User: What chemical problem does an antibody Fv face on the RNA polymerase sigma-70 region 4 domain-containing protein of an Oscillospiraceae bacterium?

Target: MDKQEQKKQYLSAYLLQEAKIERLKRMIDKNPANEKLYKEYIEKSQKIRTEIEEKISAVDDELLSELLFQKYVFGHTLEQVGYIINYSKRQTERLHRKALEKLIL

Starting Fv: VH: QVQLQQSGPELVKPGASVKMSCKASGYTFTDYDIGWVKQRTGQGLEWIGEILTFDGVAYYNEKFKDKATLTADKSSNTAYMQLSSLTSEDSAVYFCARSLSITLDYLAYWGQGTTVTVSS VL: DIELTQSPASLSASVGETVTITCRASGNVNGFLAWYQQKQGKSPQLLVYKASNLADGVPSRFSGSGSGTQYSLKINSLQPEDFGSYYCQHNYDSDNNTFGGGTKLEIK

Backbone model:
Amino acid sequence: MDKQEQKKQYLSAYLLQEAKIERLKRMIDKNPANEKLYKEYIEKSQKIRTEIEEKISAVDDELLSELLFQKYVFGHTLEQVGYIINYSKRQTERLHRKALEKLIL
Amino acid sequence: QVQLQQSGPELVKPGASVKMSCKASGYTFTDYDIGWVKQRTGQGLEWIGEILTFDGVAYYNEKFKDKATLTADKSSNTAYMQLSSLTSEDSAVYFCARSLSITLDYLAYWGQGTTVTVSS
Amino acid sequence: DIELTQSPASLSASVGETVTITCRASGNVNGFLAWYQQKQGKSPQLLVYKASNLADGVPSRFSGSGSGTQYSLKINSLQPEDFGSYYCQHNYDSDNNTFGGGTKLEIK
């Protein structure tokens, strides 16, 4: 697997953890007896999100870091990211490749 | 100093291919894009394409996507352009240029140009 | 595809005059527009990027302006070294970067 794809997979875990946290919260409501266990899983998922945010923040270019937040933390498509950062879709695709290169896992 | 040294003039026959080089120095080659520009004698500038030197992904003007092939060699800090199926309309000066910054692909630093002459 | 139309195609002016060159885009380029200078027999040089930012080393007598589809390069108090050809370029899309047709600025 190439390095760009590995980095995309890493970053994509952010929204998966958000979905997992929401599921676990509903599971607490359905089965309060397991609340302690489900809260431990929620805490682990929150740590994963925080680690991902820290990696994105460490990218040494403000525009490239913001692109990664918009794409992977806020769940925007690259087209939507382009609208937000004021770049065309094609330029945003180019910048996305550069952002992944600068990301250090 | 940022410097782009292009290969020497080429005299080639119609139907042939030519590969020219653009050797970079004075900066980290993989941090910046290399763009390519055509200029026929007495004519304006035409953008051919650009290459991301860190991974070799290239973007082309549609007019040139079947004519030009852009590559980069990180070990020699050299970008290349190959032109195929040459005709007299390919006779021109070809410039390489480095992007302004890591993110901004405006053409800030230019090579001296490579003259290609296609003669029958 | 977005096309750039420069005007005028040629221009004669005297040292000390102020000139304006225009670049019209056939579609919105959202400020992704640059200006280049090319002196006879030389490589182009970047003057302006992102419509209004001067490249390093470019004299302050040069200025770029515009938005959307309409852009201008203004040269105040022309100097002998300012004569040559000027090109606008948009890089709004990475596969549709084009130059304008150029403006030749000659000494009167």

Model: The site is a largely helical surface rich in arginine and lysine, with a polar loop beside it. A binder must accommodate both their positive tips and their long hydrocarbon stems, while competing with water. All structures and outcomes here are computed predictions, and real binding may differ. Numbering is sequential along each chain; binder residues carry VH or VL, and the rest are the target's.

User: Each trial is compared with the best design so far, the parent sequence. Would VH Val57Thr + VL Tyr92Asn hurt the binder's grip?

Model: No, the predicted grip improves. In CDR-H2, VH Thr57 rests against Arg97 as valine did. In CDR-L3, tyrosine touched Ser88, whereas VL Asn92 hydrogen-bonds to Ser88 and the Asn86 backbone and lies against Tyr87. VH Glu50 also gains a salt bridge to Arg90. A small amide may suit the polar loop, though neither swap is isolated. Both enter the parent sequence.

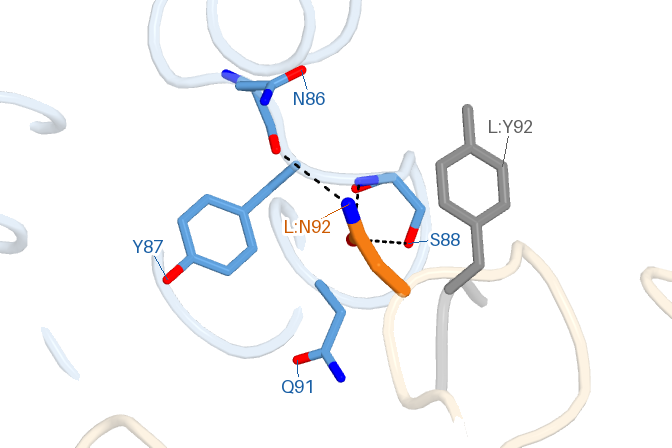
VL Tyr92Asn beside Asn86, Tyr87 and Ser88, with the old side chain gray, the new one orange and target residues blue. The close-ups each come from a single predicted structure, whose polar contacts are dashed; the text counts only contacts that most of the models share.

User: Rate VH Ile102Tyr + VL Phe32Asp + VL Asp95Pro as positive, negative or null for affinity.

Model: Positive, the prediction says. In CDR-H3, VH Tyr102 keeps isoleucine's backbone bond to Lys98 and adds packing against Leu64, Lys98 and Lys102, plausibly because a ring suits lysine stems. VL Asp32 gives up phenylalanine's contact with Tyr87, while VL Pro95 gains a backbone bond to Arg90. All three carry forward, with the credit unassigned.

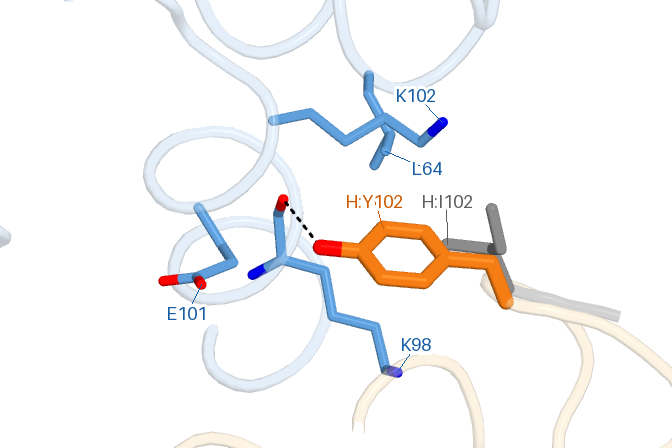
VH Ile102Tyr with Leu64, Lys98, Glu101 and Lys102.

User: Is binding lower or higher after VH Thr57Asp?

Model: Much lower, as modelled. Threonine's hydrogen bond to Arg97 becomes a salt bridge, but VH Tyr59 and VL Asn92 lose bonds to the target backbone. Another acid so near VH Asp55 may unsettle the fit. Threonine stays.

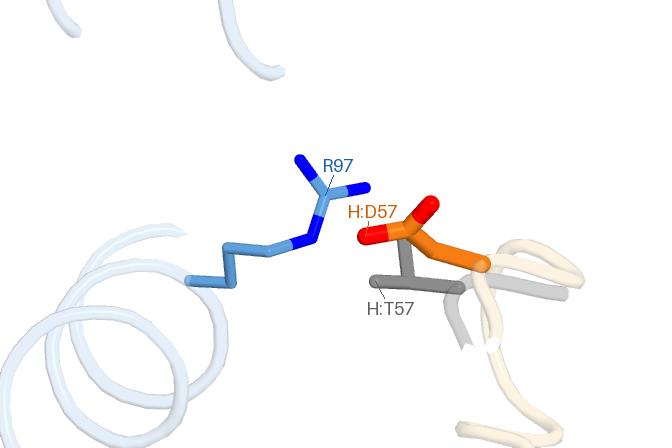
VH Thr57Asp beside Arg97.

User: Describe the binding consequence of VH Phe54Glu + VH Leu104Ile + VL Ser94Ile or two.

Model: Steep decline, by prediction. VH Phe54 in CDR-H2 covered Arg97, Lys98 and Glu101; glutamate touches only Glu101, a like charge that VH Asp55 now approaches too. The other swapped positions remain marginal contacts. Losing the ring is a plausible cause, though not isolated.

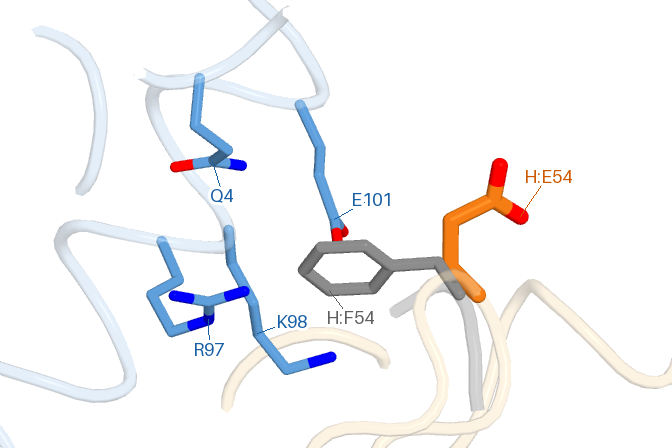
VH Phe54Glu with Arg97, Lys98 and Glu101.

User: Does VH Asp105Asn improve or worsen binding?

Model: It worsens predicted binding. This CDR-H3 residue still hydrogen-bonds to Gln91 and touches Arg94, but its salt bridges to Arg90 and Arg94 disappear. Since the shape hardly changes, the charge probably matters.

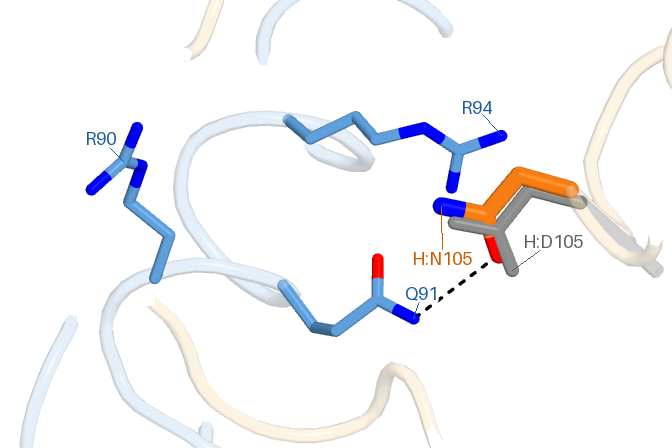
VH Asp105Asn with Arg90, Gln91 and Arg94.

User: Is VH Tyr102Met + VL Asn92Glu + VL Asn97Phe a gain-of-affinity combination?

Model: No, computed affinity falls sharply. VH Met102 loses the ring's packing on Leu64 and Lys98, VL Glu92 loses the bond to the Asn86 backbone, and VL Phe97 leans on Arg90 where asparagine hydrogen-bonded. Any of these could contribute.

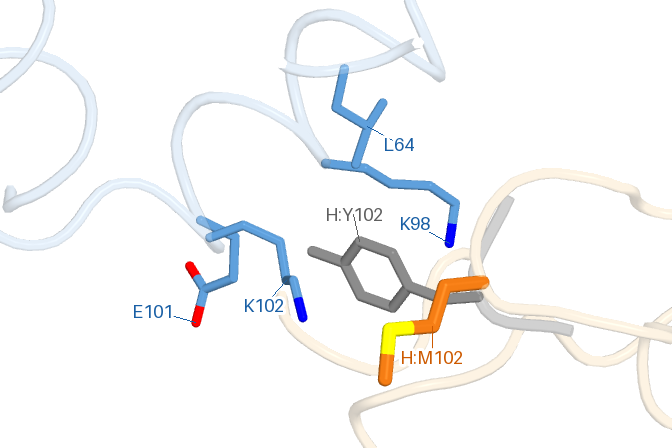
VH Tyr102Met with Leu64, Lys98 and Lys102.

User: Would VL Ser94Glu hurt the grip?

Model: No, predicted binding holds about steady. Serine in CDR-L3 only grazed the target, while glutamate bonds to the Lys89 and Arg90 backbone and touches Lys89. The cost of shedding water may cancel that gain. The parent sequence keeps serine.

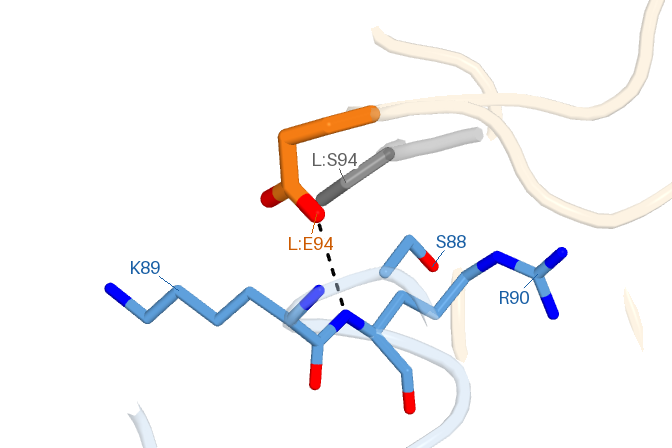
VL Ser94Glu with Ser88, Lys89 and Arg90.

User: How would you rate VH Asp33Val for affinity?

Model: Strongly negative, most likely. The CDR-H1 aspartate bridges Arg94 and Lys98, which valine cannot do. The model finds no reliable placement for this variant, so its contacts are unknown, but the acid appears to be an anchor.

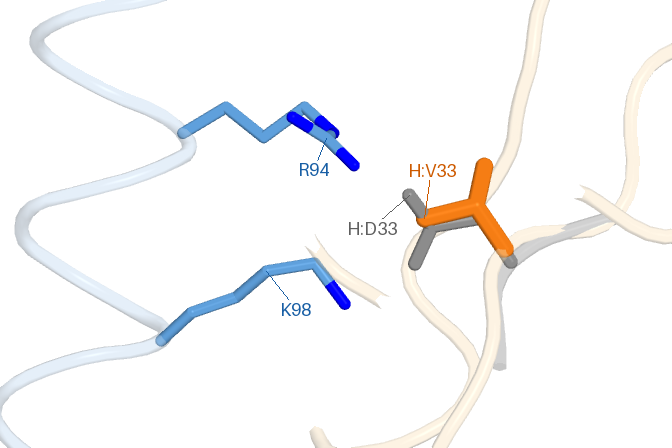
VH Asp33Val laid onto the earlier design's pose, beside Arg94 and Lys98.

User: Is binding lower or higher after VL Asn97Ser?

Model: Higher, as predicted. Serine gives up asparagine's hydrogen bond and only brushes Arg90, but the VL Asp93 backbone now bonds to that arginine. A smaller side chain may let CDR-L3 settle against it. This swap joins the parent sequence.

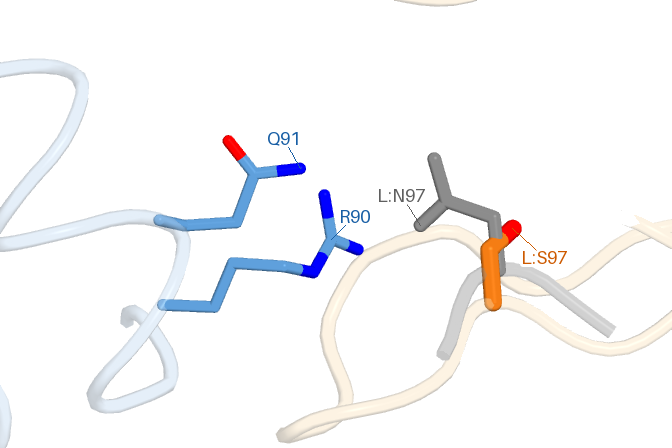
VL Asn97Ser with Arg90 and Gln91.

User: In brief, what is the consequence of VH Tyr102Arg + VH Asp105Val?

Model: A large predicted decline. VH Arg102 loses the Leu64 contact and brings positive charge near Lys102. VH Val105 still touches Gln91 and Arg94 but forms no salt bridges, and VH Tyr59 loses its hold. Both swaps make the binder more positive, which probably suits this site poorly.

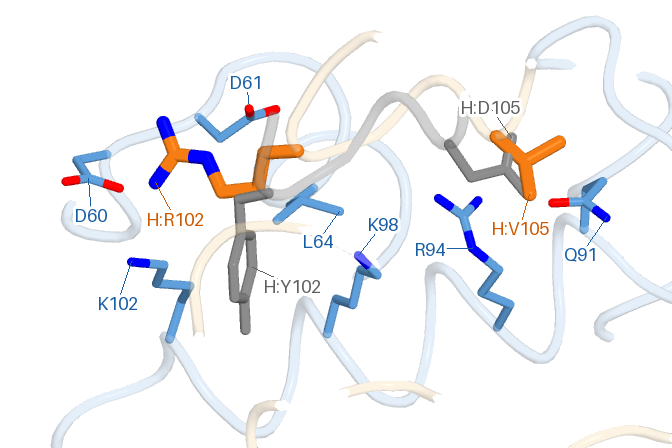
VH Tyr102Arg + VH Asp105Val with Leu64, Gln91, Arg94, Lys98 and Lys102.

User: Can you tell me whether VL Asp32Tyr improves or worsens binding?

Model: It worsens it in the model. The CDR-L1 aspartate hardly reached Asn86, whereas tyrosine bonds to that backbone and lies against Tyr87. However, VL Asp93 loses its backbone bond to Arg90, so the added contacts may come at the expense of CDR-L3's fit.

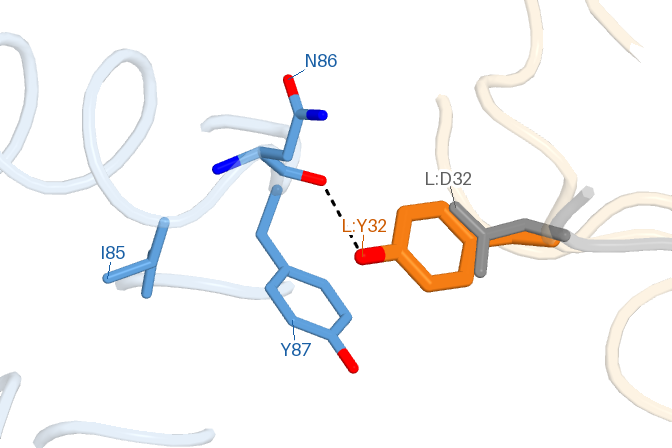
VL Asp32Tyr with Ile85, Asn86 and Tyr87.

User: Does VH Tyr59Gln + VH Tyr102Phe + VL Ser94Arg gain affinity?

Model: No, expected affinity drops greatly. In CDR-H2, VH Gln59 bonds to the Arg90 backbone but loses tyrosine's packing on Arg90 and Arg94. VH Phe102 keeps the ring contacts while losing a bond to the Lys98 backbone. VL Arg94 places like charge beside the target's Arg90. Their separate costs are unknown.

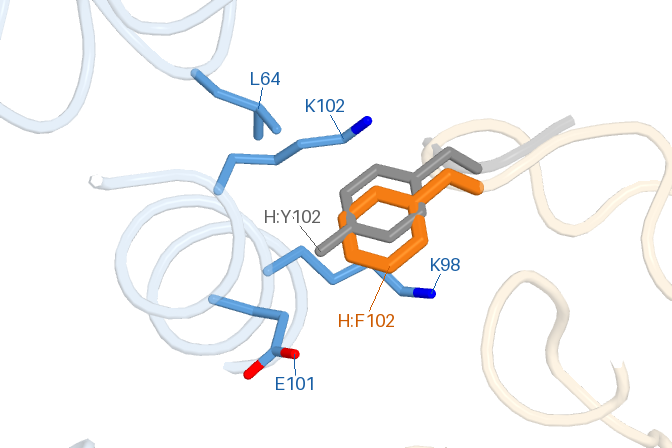
VH Tyr102Phe with Leu64, Lys98, Glu101 and Lys102.

User: Would VH Glu50Asp + VH Tyr59Phe + VH Asp105Pro hurt the grip?

Model: Yes, the predicted grip is far weaker. The shorter VH Asp50 pairs with Arg94 instead of Arg90. VH Phe59 still packs but lacks the hydroxyl to bond to the Arg94 backbone, and VH Pro105 forfeits aspartate's salt bridges. Together they leave Arg90 without its acidic partners, a likely cost.

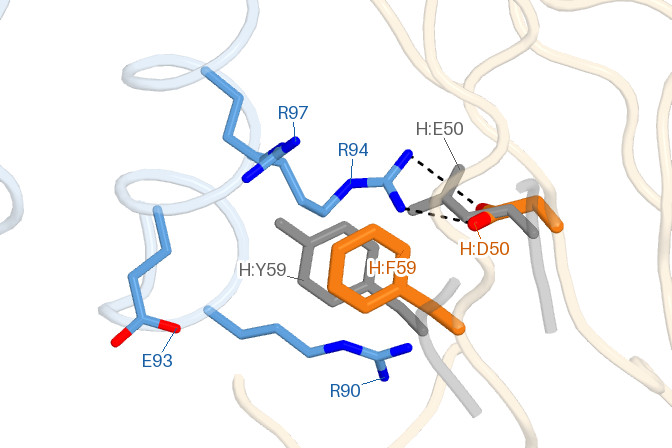
VH Tyr59Phe + VH Glu50Asp with Arg90, Arg94 and Arg97.

User: Rate VH Asp33Leu + VL Asp93Glu + VL Asn96Asp for affinity.

Model: Very negative, by prediction. VH Leu33 cannot bridge Arg94 and Lys98, VL Glu93 loses the backbone bonds to Ser88 and Arg90, and VL Asp96 stays peripheral, like asparagine. The result echoes VH Asp33Val, although the VL swaps may contribute.

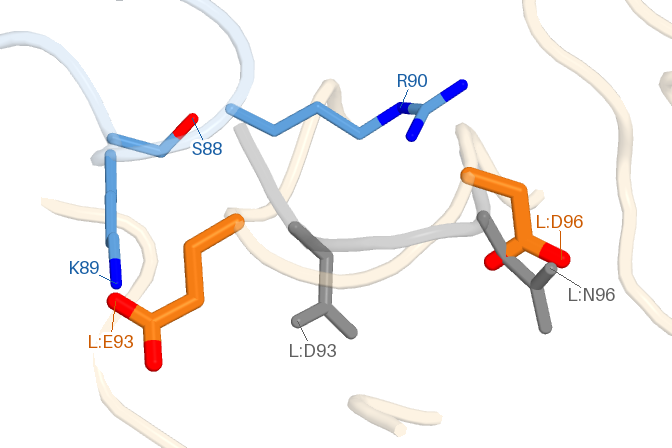
VL Asp93Glu + VL Asn96Asp near Ser88, Lys89 and Arg90, with the old binder laid onto the new pose.

User: Is binding lower or higher after VL Asn91Arg?

Model: Lower, the model suggests. This CDR-L3 position keeps its backbone bonds to Arg90 and Gln91 and adds a side-chain bond to Gln91, but now carries positive charge near Arg94. VL Asp93 and VL Ser94 lose hydrogen bonds, perhaps through repulsion or crowding.

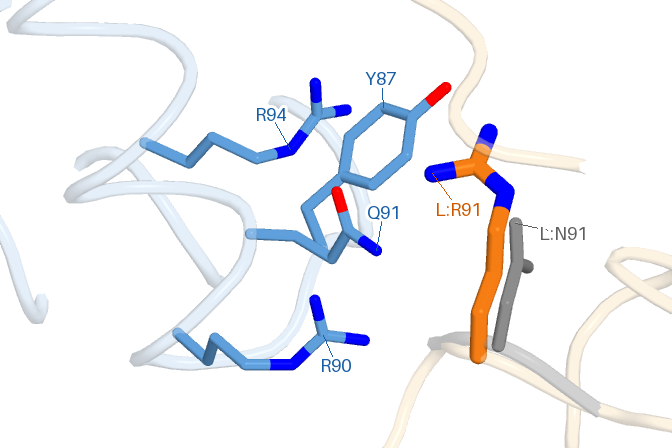
VL Asn91Arg with Arg90, Gln91 and Arg94.

User: Sum up the consequence of VL Asn30Phe + VL Asn92Phe.

Model: Marked decline, as computed. VL Phe30 in CDR-L1 presses on Asn86, which asparagine only skimmed. VL Phe92 still touches Tyr87 but cannot make the amide's hydrogen bonds, and VL Asp93 and VL Ser94 lose bonds too. The target's loop seems to prefer polar partners.

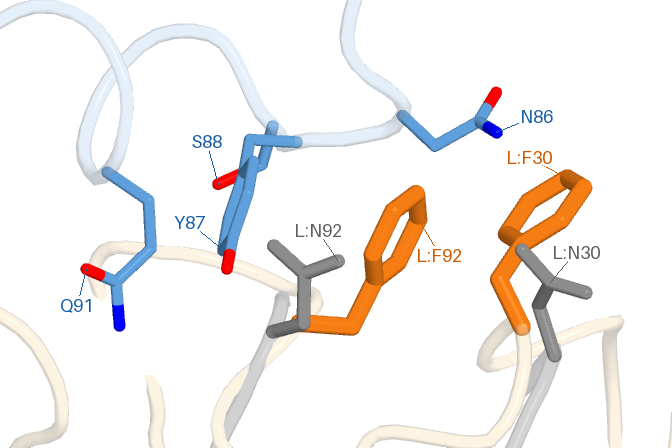
VL Asn92Phe + VL Asn30Phe with Asn86, Tyr87 and Ser88.

User: Does VH Asp33Glu + VH Glu50Lys + VH Thr57Ser improve or worsen binding?

Model: It greatly worsens predicted binding. The swaps lengthen the acid bridging Arg94 and Lys98, reverse the charge facing Arg90, and trim the side chain against Arg97. No trustworthy arrangement emerges, so charge reversal is only a suspect.

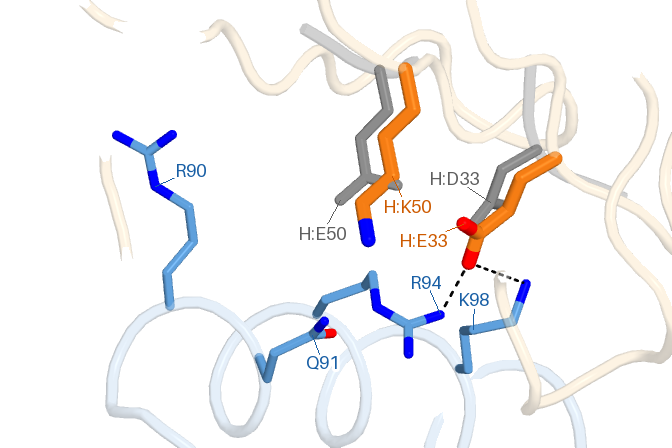
VH Asp33Glu + VH Glu50Lys with Arg90, Arg94 and Lys98.

User: Which design is best overall?

Model: The one carrying VH Val57Thr + VH Ile102Tyr + VL Phe32Asp + VL Tyr92Asn + VL Asp95Pro + VL Asn97Ser. It is predicted to bind far better than the start, with a confidently modelled interface.

Final Fv: VH: QVQLQQSGPELVKPGASVKMSCKASGYTFTDYDIGWVKQRTGQGLEWIGEILTFDGTAYYNEKFKDKATLTADKSSNTAYMQLSSLTSEDSAVYFCARSLSYTLDYLAYWGQGTTVTVSS VL: DIELTQSPASLSASVGETVTITCRASGNVNGDLAWYQQKQGKSPQLLVYKASNLADGVPSRFSGSGSGTQYSLKINSLQPEDFGSYYCQHNNDSPNSTFGGGTKLEIK

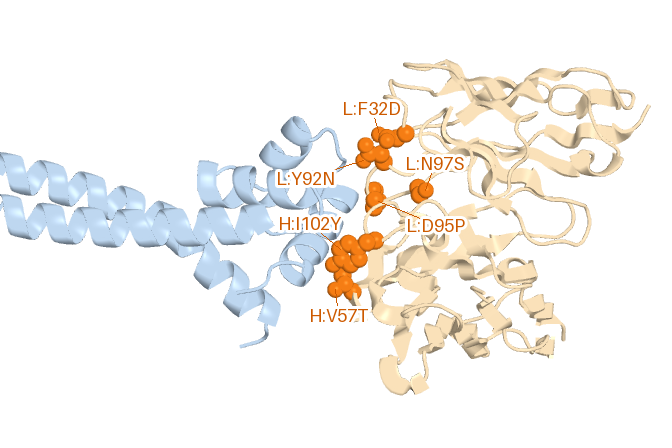
The final complex, with the target pale blue, the binder pale orange and side chains that differ from the start as orange spheres.

User: What does this target want from a binder?

Model: The predictions favor well-placed acids: VH Asp33 against Arg94 and Lys98, and VH Asp105 against Arg90 and Arg94, supported by VH Glu50 and VH Asp55. They favor rings at VH 54, 59 and 102 along the basic side chains, though that evidence comes from combined swaps. Compact, neutral residues suit VH 57, VL 92 and VL 97, with threonine, asparagine and serine preferred, and CDR-L3 does best when it keeps its backbone bonds around Ser88 and Arg90.

They disfavor neutralizing the central acids, adding positive charge near the target's arginines and lysines, and placing bulky rings against the Asn86 loop. Even an extra salt bridge or hydrogen bond can be a poor trade when neighboring contacts are lost.